The target is the exodeoxyribonuclease 7 small subunit from Chloroflexota.

Target sequence: MGKSREPGSLDFEASLTELESIVSKLENNQLSLQESLQLYKRGELLSKRCNQLLDEAELQIDEQFSSDE

Starting antibody Fv, with heavy chain (HC) and light chain (LC) each numbered sequentially: VH: QVQLQESGPGLVKPSETLSLTCTVSGGSKRIPEDSWIRQPPGKGLEWIGYIYLGRVTYYNPSLKSRVTISVDTAKNQFSLNLNSVTAADTAVYYCARAYITFDFFGNILSWIDVWGQGTPVTVSS VL: DIVMTQSPLSLPVTPGEPASMSCRSSQSLLDSNGVNYLDWYLQKPGQSPQLLIYLASNRASGVSDRFSGSGSGTNFTLKISRVEAEDVGVYYCMQSREFSLTFGPGTKVDIK

Predicted complex (target, then binder):
């Protein structure tokens, strides 16, 4: 588990939890436009991080099946 | 112009739960990140935890098993529960709020810029 | 966790003279974009802490220009160009490079 708030340092659970919280906050429409755009950008980066970690897990599974042959 | 005020009992018995509330006034449309920090008598500052976006919590690993931080958005308050207290939990408890912004790369930039006045809590029989 | 240390722990000062104190971290506080996640706080006797310097070198609003912060990575310095009586108190550094925020032990500044 990463201990840094940089998107590239977060594990999947931390990334997804923050992403879900960002979406909830944006749906409530209680922020200034500028802060909403900043959160949207952060959310986009966390979504990409989540996808990266899923791709890496899928690759590890494929390598395991190949090794078992 | 944001102001923070701690409230709660000043005396708690050992093994019970310490419950404190911080009331936020003068708030703006900012991204919230709210901390609890304590200071034992004659000692330094110890961060207890924060709640970010009203939902994402991080706690000091040494206290994590006993700590809960929560938000009541309707009352503009956030709270601390610290379970199973001992004399070592005697301290002045501060609530605090961080200013948050982001760099171009989506990294969080934050620093605590507002502190409450502090509320002394004694854990004693 | 990142361990923060400060020196000296006690700093007797003479009004009108400069003063300097340091803060060191067990890991770098510098990110890949050149930001140092190090803040300085002053706690005057009987008061709550107050922000002096954020992100290593930026003075908070209302803070005298007698205060300056410098340093990078693992070594940071807070300087007071001309000490005044109201500068008495305990100065804490704090890192926010990680989720788990940690403070240094403080430098207690007193008038000689």
């Amino acid at each position: 588990m990463g201990k840094s708030r940089e998107p590239g340092s977060l594990d999947f659970e931390a990334s997804l939890t923050e992403l879900e919280s960002i979406v909830s906050k944006l749906e409530n429409n209680q922020l200034s436009l500028q802060e909403s755009l900043q959160l949207y950008k952060r959310g986009e980066l966390l979504s990409k991080r989540c996808n990266q970690l899923l791709d890496e897990a899928e690759l590890q599974i494929d390598e395991q099946f190949s090794s078992d042959e | 112009q944001v102001q923070l005020q701690e409230s709660g009992p000043g005396l708690v018995k050992p093994s019970e739960t310490l419950s404190l509330t911080c009331t936020v006034s003068g708030g703006s449309k900012r991204i919230p990140e709210d901390s609890w920090i304590r200071q034992p008598p004659g000692k330094g500052l110890e961060w207890i935890g924060y709640i970010y976006l009203g939902r994402v919590t991080y706690y000091n690993p040494s206290l994590k098993s006993r700590v809960t931080i929560s938000v009541d958005t309707a009352k503009n308050q956030f709270s601390l529960n610290l379970n199973s207290v001992t004399a070592a939990d005697t301290a002045v408890y501060y609530c605090a709020r961080a200013y948050i912004t982001f760099d171009f790369f989506g990294n969080i930039l934050s620093w605590i810029d507002v502190w409450g006045q502090g509320t002394p809590v004694t854990v004693s029989s | 966790d990142i361990v923060m240390t400060q020196s000296p722990l006690s700093l007797p000062v003479t009004p009108g003279e400069p003063a300097s104190m340091s803060c060191r971290s067990s890991q770098s506080l510098l990110d890949s974009n050149g930001v140092n996640y190090l803040d300085w706080y002053l706690q005057k006797p009987g008061q709550s802490p107050q922000l002096l310097i954020y992100l290593a070198s930026n003075r908070a609003s209302g803070v005298s220009d007698r205060f300056s912060g410098s340093g990078s990575g693992t070594n940071f310095t807070l300087k007071i160009s001309r000490v005044e009586a109201e500068d008495v108190g305990v100065y804490y550094c704090m890192q926010s490079r990680e989720f788990s925020l940690t403070f240094g032990p403080g430098t207690k500044v007193d008038i000689k």

Every structure and binding outcome here comes from computation, and nothing has been measured.

Does HC K29M/L53Q/F104E outperform the starting design? No, it is predicted to bind worse. In CDR-H2, HC Leu53 rests against target Ser21, Ile22, Lys25 and Leu39, whereas polar glutamine keeps only Lys25. HC Met29 loosens contact with target Gln30 and Leu31, and HC Glu104 loses a backbone hydrogen bond to target Lys41. Lost hydrophobic packing is a plausible cause, though no edit is isolated.

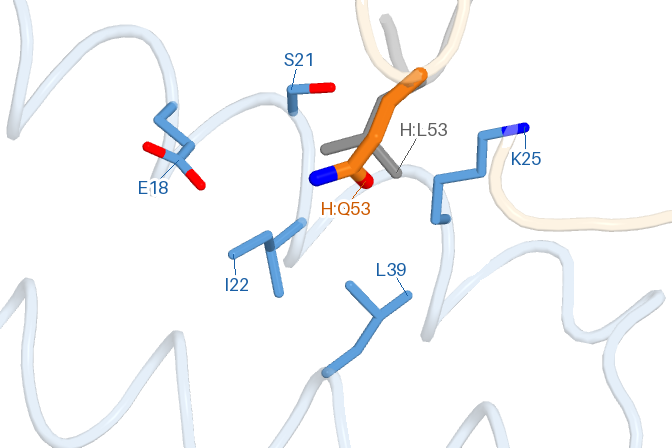
HC L53Q near target Glu18, Ser21, Ile22, Lys25 and Leu39, with the old side chain gray, the new one orange and target residues blue. The close-ups each come from a single predicted structure, whose polar contacts are dashed; the text counts only contacts that most of the models share.

Would HC E33R make binding worse or better? Far worse, by prediction. HC Glu33, in CDR-H1, forms a salt bridge with target Arg5, and the candidate cannot be placed reliably on the target. Swapping attraction for repulsion between arginines is the likely reason.

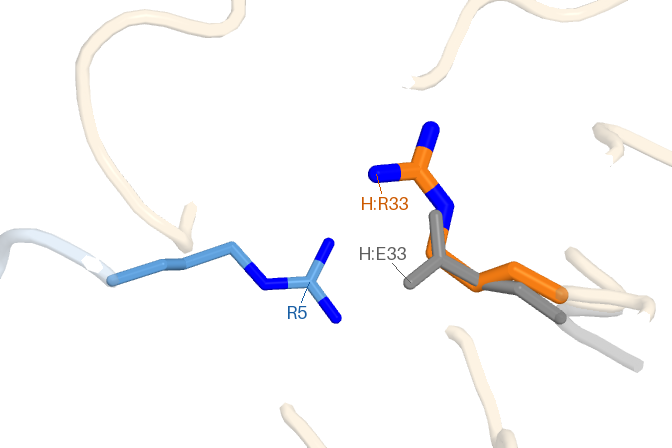
HC E33R beside target Arg5, overlaid on the earlier pose.

Would HC I108K compromise the binder's hold? Yes, the predicted hold weakens. HC Ile108, in CDR-H3, lies against target Arg5 and Arg42, which lysine only grazes, and the HC Glu33 salt bridge also disappears. A positive charge probably sits poorly between these arginines.

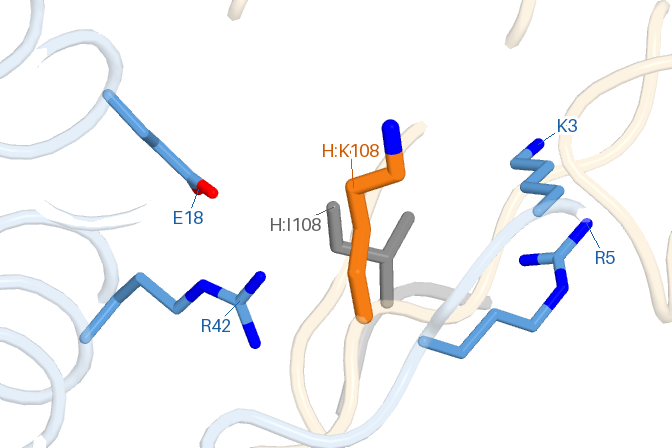
HC I108K among target Lys3, Arg5, Glu18 and Arg42.

How does HC I31M change affinity? It is predicted to lower it. In CDR-H1, HC Ile31 nestles against target Leu31, Glu35 and Leu39, with a backbone hydrogen bond to Glu35. Methionine keeps only Leu39, suggesting that branched shape matters as well as hydrophobicity.

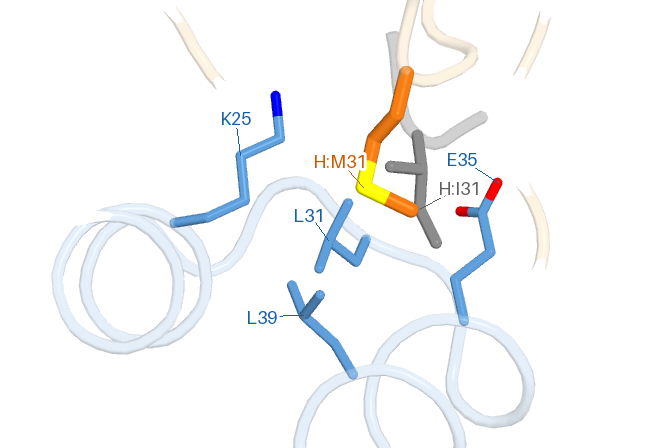
HC I31M near target Lys25, Leu31, Glu35 and Leu39.

Is there any binding benefit from HC G54D? Yes, a predicted benefit. Glycine at this CDR-H2 position makes no lasting contact, while aspartate forms a salt bridge with target Lys25, which likely explains the gain. HC Lys29 also gains a backbone hydrogen bond with target Ser32. This candidate becomes the working design.

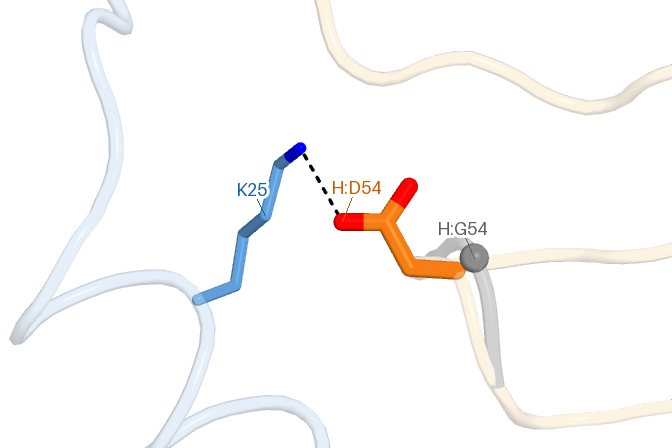
HC G54D beside target Lys25.

Does HC Y50A/L53V/D54E outperform the working design? No, they are predicted to perform alike, so the working design stays. HC Glu54 preserves the bridge to target Lys25, and the smaller HC Val53 still reaches target Ser21 and Leu39. HC Ala50 gives up tyrosine's hydrogen bond and packing with target Arg5, which appear dispensable in this combination.

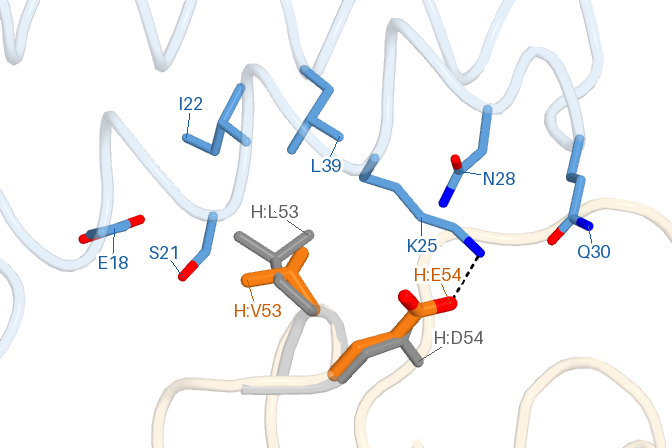
HC L53V/D54E near target Glu18, Ser21, Ile22, Lys25, Asn28, Gln30 and Leu39.

Would HC E33Q/I100Y with LC R97N make binding worse or better? Far worse, in the prediction. HC Gln33 reduces the salt bridge with target Arg5 to a hydrogen bond, and LC Asn97, in CDR-L3, loses the bridge to target Glu6. HC Tyr100, like isoleucine, only skims target Glu35. The lost charge pairs are the likeliest cause, though their shares are unknown.

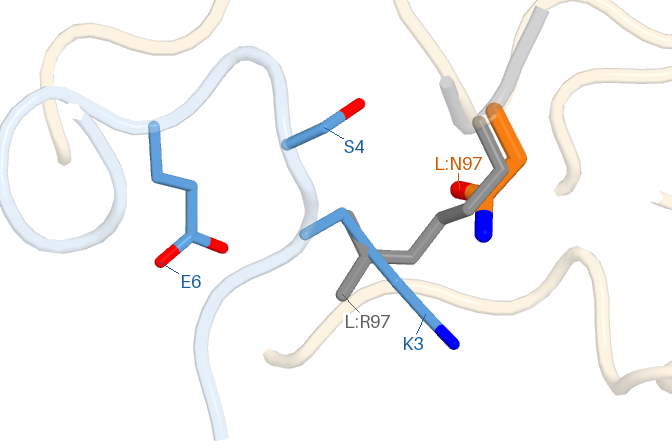
LC R97N near target Lys3, Ser4 and Glu6.

Would HC K29H/Y52E/F104K compromise the hold? Yes, severely by prediction, and no dependable pose emerges. Before the edits, HC Lys29 contacts target Gln30, Leu31 and Ser32, HC Tyr52 hydrogen-bonds to target Glu18, and HC Phe104 meets target Lys41. Like charges may now face each other at both Glu18 and Lys41.

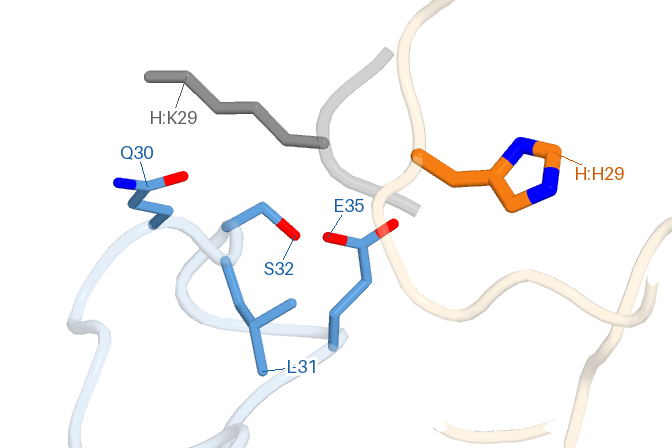
HC K29H near target Gln30, Leu31, Ser32 and Glu35.

How does HC E33Y/R55P/V56E change affinity? Predicted affinity falls sharply, and the binder's placement is uncertain. HC Tyr33 cannot form the salt bridge with target Arg5. Proline replaces HC Arg55, which leans on target Ser21, and may distort CDR-H2, while HC Glu56 would bring an acid near target Glu18. Any of these could contribute.

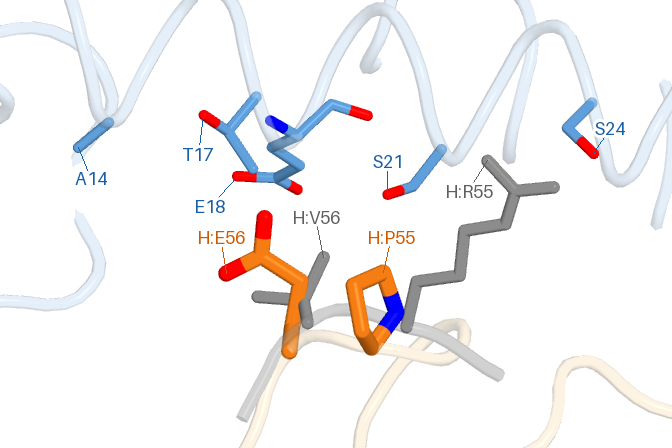
HC R55P/V56E near target Ala14, Thr17, Glu18, Ser21 and Ser24.

Is there any benefit from HC R30S/F104D/I108K? None, as the set is a predicted liability. HC Ser30 loosens arginine's contact with target Glu35, HC Asp104 loses the backbone bond to target Lys41, and HC Lys108 puts a like charge beside target Arg5. That last edit is unfavorable alone and may account for the decline.

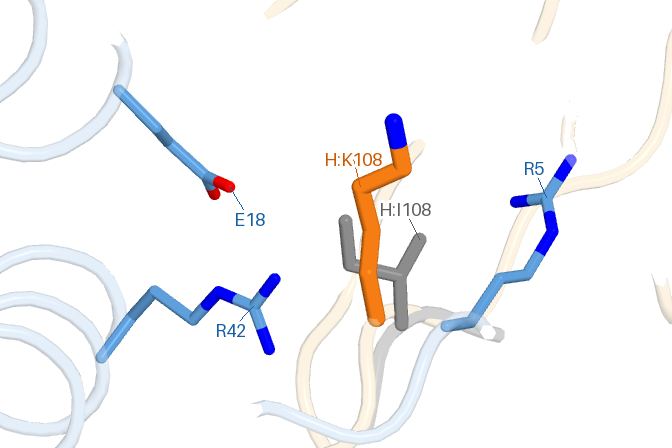
HC I108K near target Arg5, Glu18 and Arg42.

Does HC F104S outperform the working design? No, predicted binding is about the same. The backbone hydrogen bond to target Lys41 vanishes and serine makes no lasting contact, so neither that bond nor this CDR-H3 ring seems to contribute much.

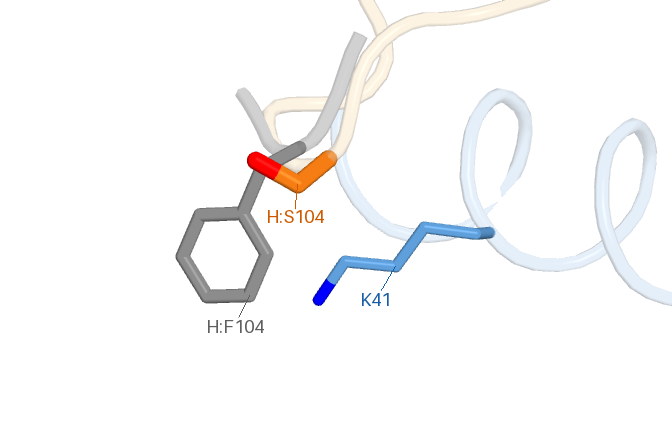
HC F104S beside target Lys41.

Would HC K29H/R30W/I108D make binding worse or better? Worse, as modelled. HC His29 makes a backbone bond to target Lys25, HC Trp30 covers target Leu31, Glu35 and Leu39, and HC Asp108 forms salt bridges with target Lys3, Arg5 and Arg42. However, the binder shifts, parting HC Leu53 from target Lys25 and Leu39 and breaking the HC Asp54 bridge. The new contacts apparently fail to repay those losses.

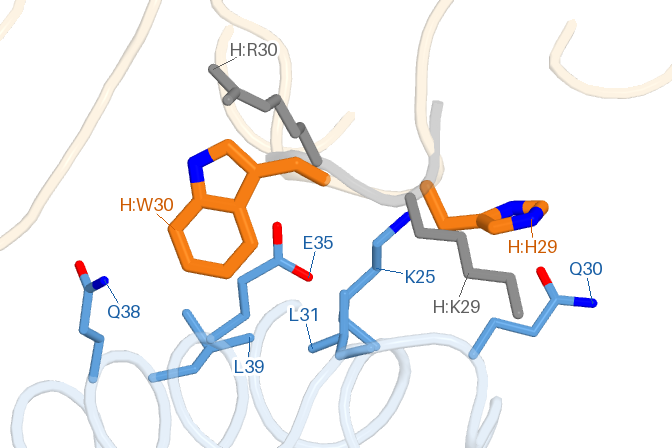
HC K29H/R30W near target Lys25, Gln30, Leu31, Glu35, Gln38 and Leu39, with the old binder overlaid on the new pose.

Would HC Y58R compromise the hold? That is unlikely, as the predicted hold stays about the same. Tyrosine at this CDR-H2 position only brushes target Leu10, and arginine only brushes target Ala14, so little seems to be at stake.

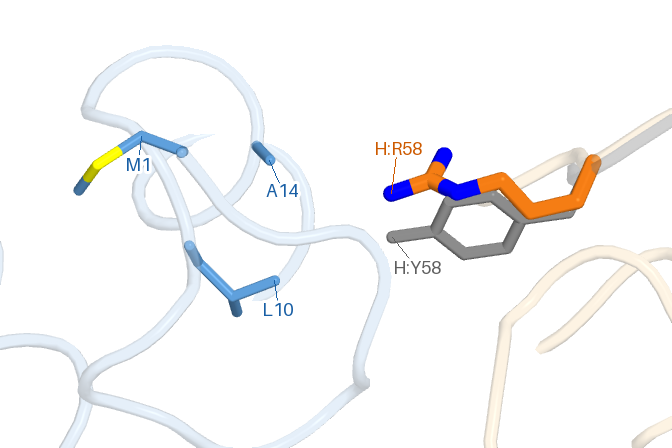
HC Y58R near target Met1, Leu10 and Ala14.

How does HC D54Q/R55L with LC D31R change affinity? It is predicted to lower it greatly, leaving no trustworthy pose. HC Gln54 removes the charge paired with target Lys25, and HC Leu55 replaces the arginine against target Ser21. LC Arg31 could in principle relieve aspartate's repulsion with target Glu6. Losing the Lys25 bridge is probably only part of the cause, since the starting design docks without it.

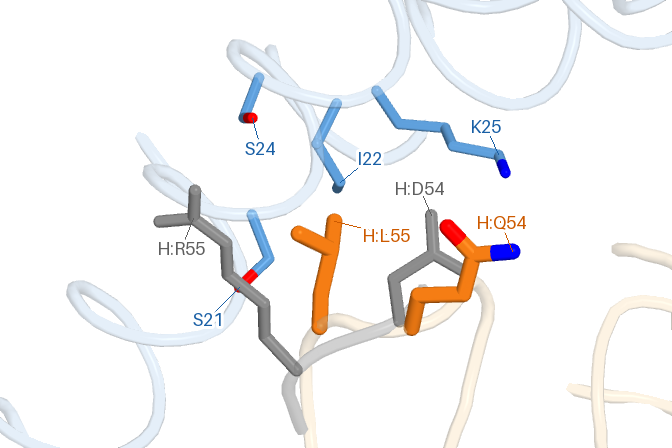
HC D54Q/R55L near target Ser21, Ile22, Ser24 and Lys25, overlaid on the earlier pose.

Is there any benefit from HC I108E? No, it is a predicted liability. Glutamate gains a salt bridge with target Arg5 but loses isoleucine's contact with target Arg42. Since either charge fares worse here, the site appears to prefer a nonpolar group against both arginines.

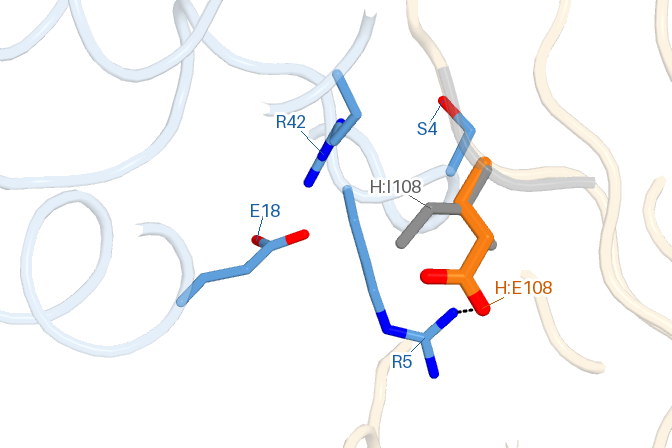
HC I108E among target Ser4, Arg5, Glu18 and Arg42.

Does HC P32W/S110Y with LC D31H outperform the working design? No, their predicted binding is similar. In CDR-L1, LC His31 replaces repulsion with a hydrogen bond to target Glu6. HC Trp32, like proline, hardly reaches target Lys25, and HC Tyr110 loses serine's faint contact with target Arg5. The contacts do not explain why the better pairing yields no net gain.

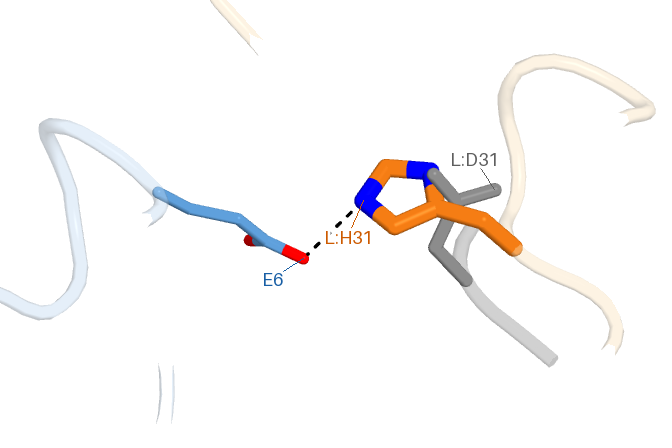
LC D31H beside target Glu6.

Would HC K29D/V56I with LC F99D make binding worse or better? Better, by prediction. HC Asp29 keeps the backbone bond with target Ser32 but leaves Gln30 and Leu31, and the larger HC Ile56 now rests against target Glu18. LC Asp99 trades phenylalanine's contacts with target Lys3 and Arg5 for hydrogen bonds to the side chain and backbone of target Ser4. An acid may suit this basic stretch, though no edit can be credited alone. The LC Arg97 bridge to target Glu6 is lost, yet this candidate becomes the working design.

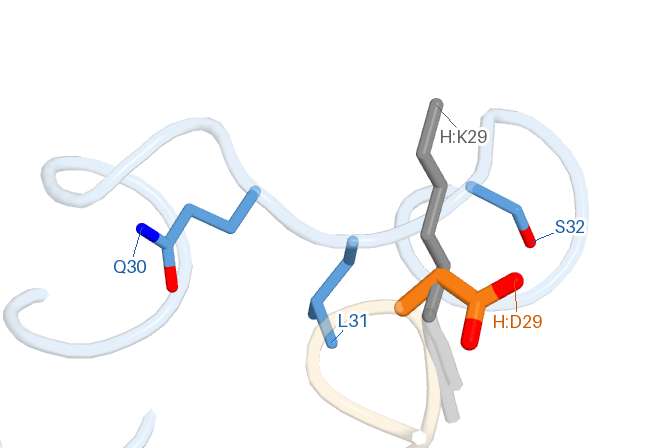
HC K29D near target Gln30, Leu31 and Ser32.

Would HC F104D compromise the hold? Probably not, as the predicted hold is about unchanged. HC Phe104 now only skims target Lys41, and aspartate forms no salt bridge or other lasting contact, again suggesting a peripheral position.

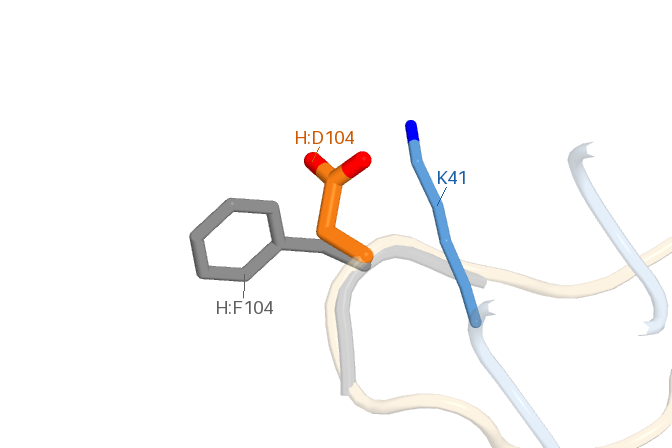
HC F104D beside target Lys41.

The best design overall carries HC K29D/G54D/V56I and LC F99D. It is predicted to bind far better than the start, with moderate confidence in the modelled interface.

Final sequence: VH: QVQLQESGPGLVKPSETLSLTCTVSGGSDRIPEDSWIRQPPGKGLEWIGYIYLDRITYYNPSLKSRVTISVDTAKNQFSLNLNSVTAADTAVYYCARAYITFDFFGNILSWIDVWGQGTPVTVSS VL: DIVMTQSPLSLPVTPGEPASMSCRSSQSLLDSNGVNYLDWYLQKPGQSPQLLIYLASNRASGVSDRFSGSGSGTNFTLKISRVEAEDVGVYYCMQSREDSLTFGPGTKVDIK

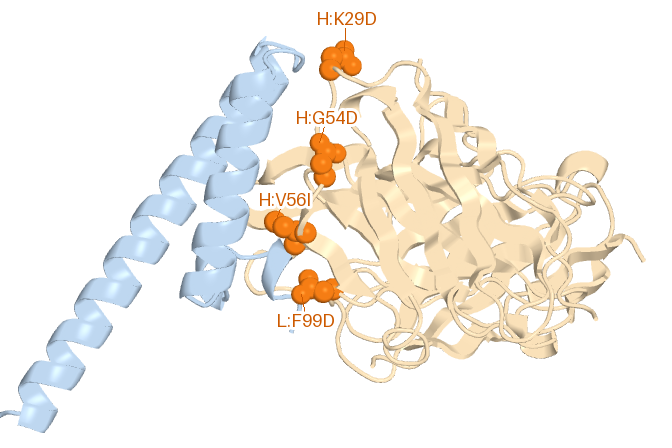
The final complex, with the target pale blue, the binder pale orange and side chains that differ from the start as orange spheres.

The predictions favor branched hydrophobic side chains at the core: HC Ile31 against target Leu31 and Leu39, HC Leu53 (or possibly valine) near target Ser21 and Leu39, and HC Ile108 against target Arg5 and Arg42. They also favor an acid at HC 54 facing target Lys25. HC Asp29, HC Ile56 and LC Asp99 are supported as a set, meeting target Ser32, Glu18 and Ser4 respectively. Completing the modelled interface, HC Tyr52 hydrogen-bonds to target Glu18, HC Arg55 pairs with target Glu20, and HC Thr101 and Phe102 engage target Gln38.

The predictions argue against either charge at HC 108, methionine at HC 31, and new salt bridges that come at the cost of existing packing. HC Glu33 is best kept, since every candidate replacing it is predicted to bind far worse, although its bridge to target Arg5 is not among the final design's main contacts. HC 58 and HC 104 appear tolerant of the single edits tried, with little to gain from them.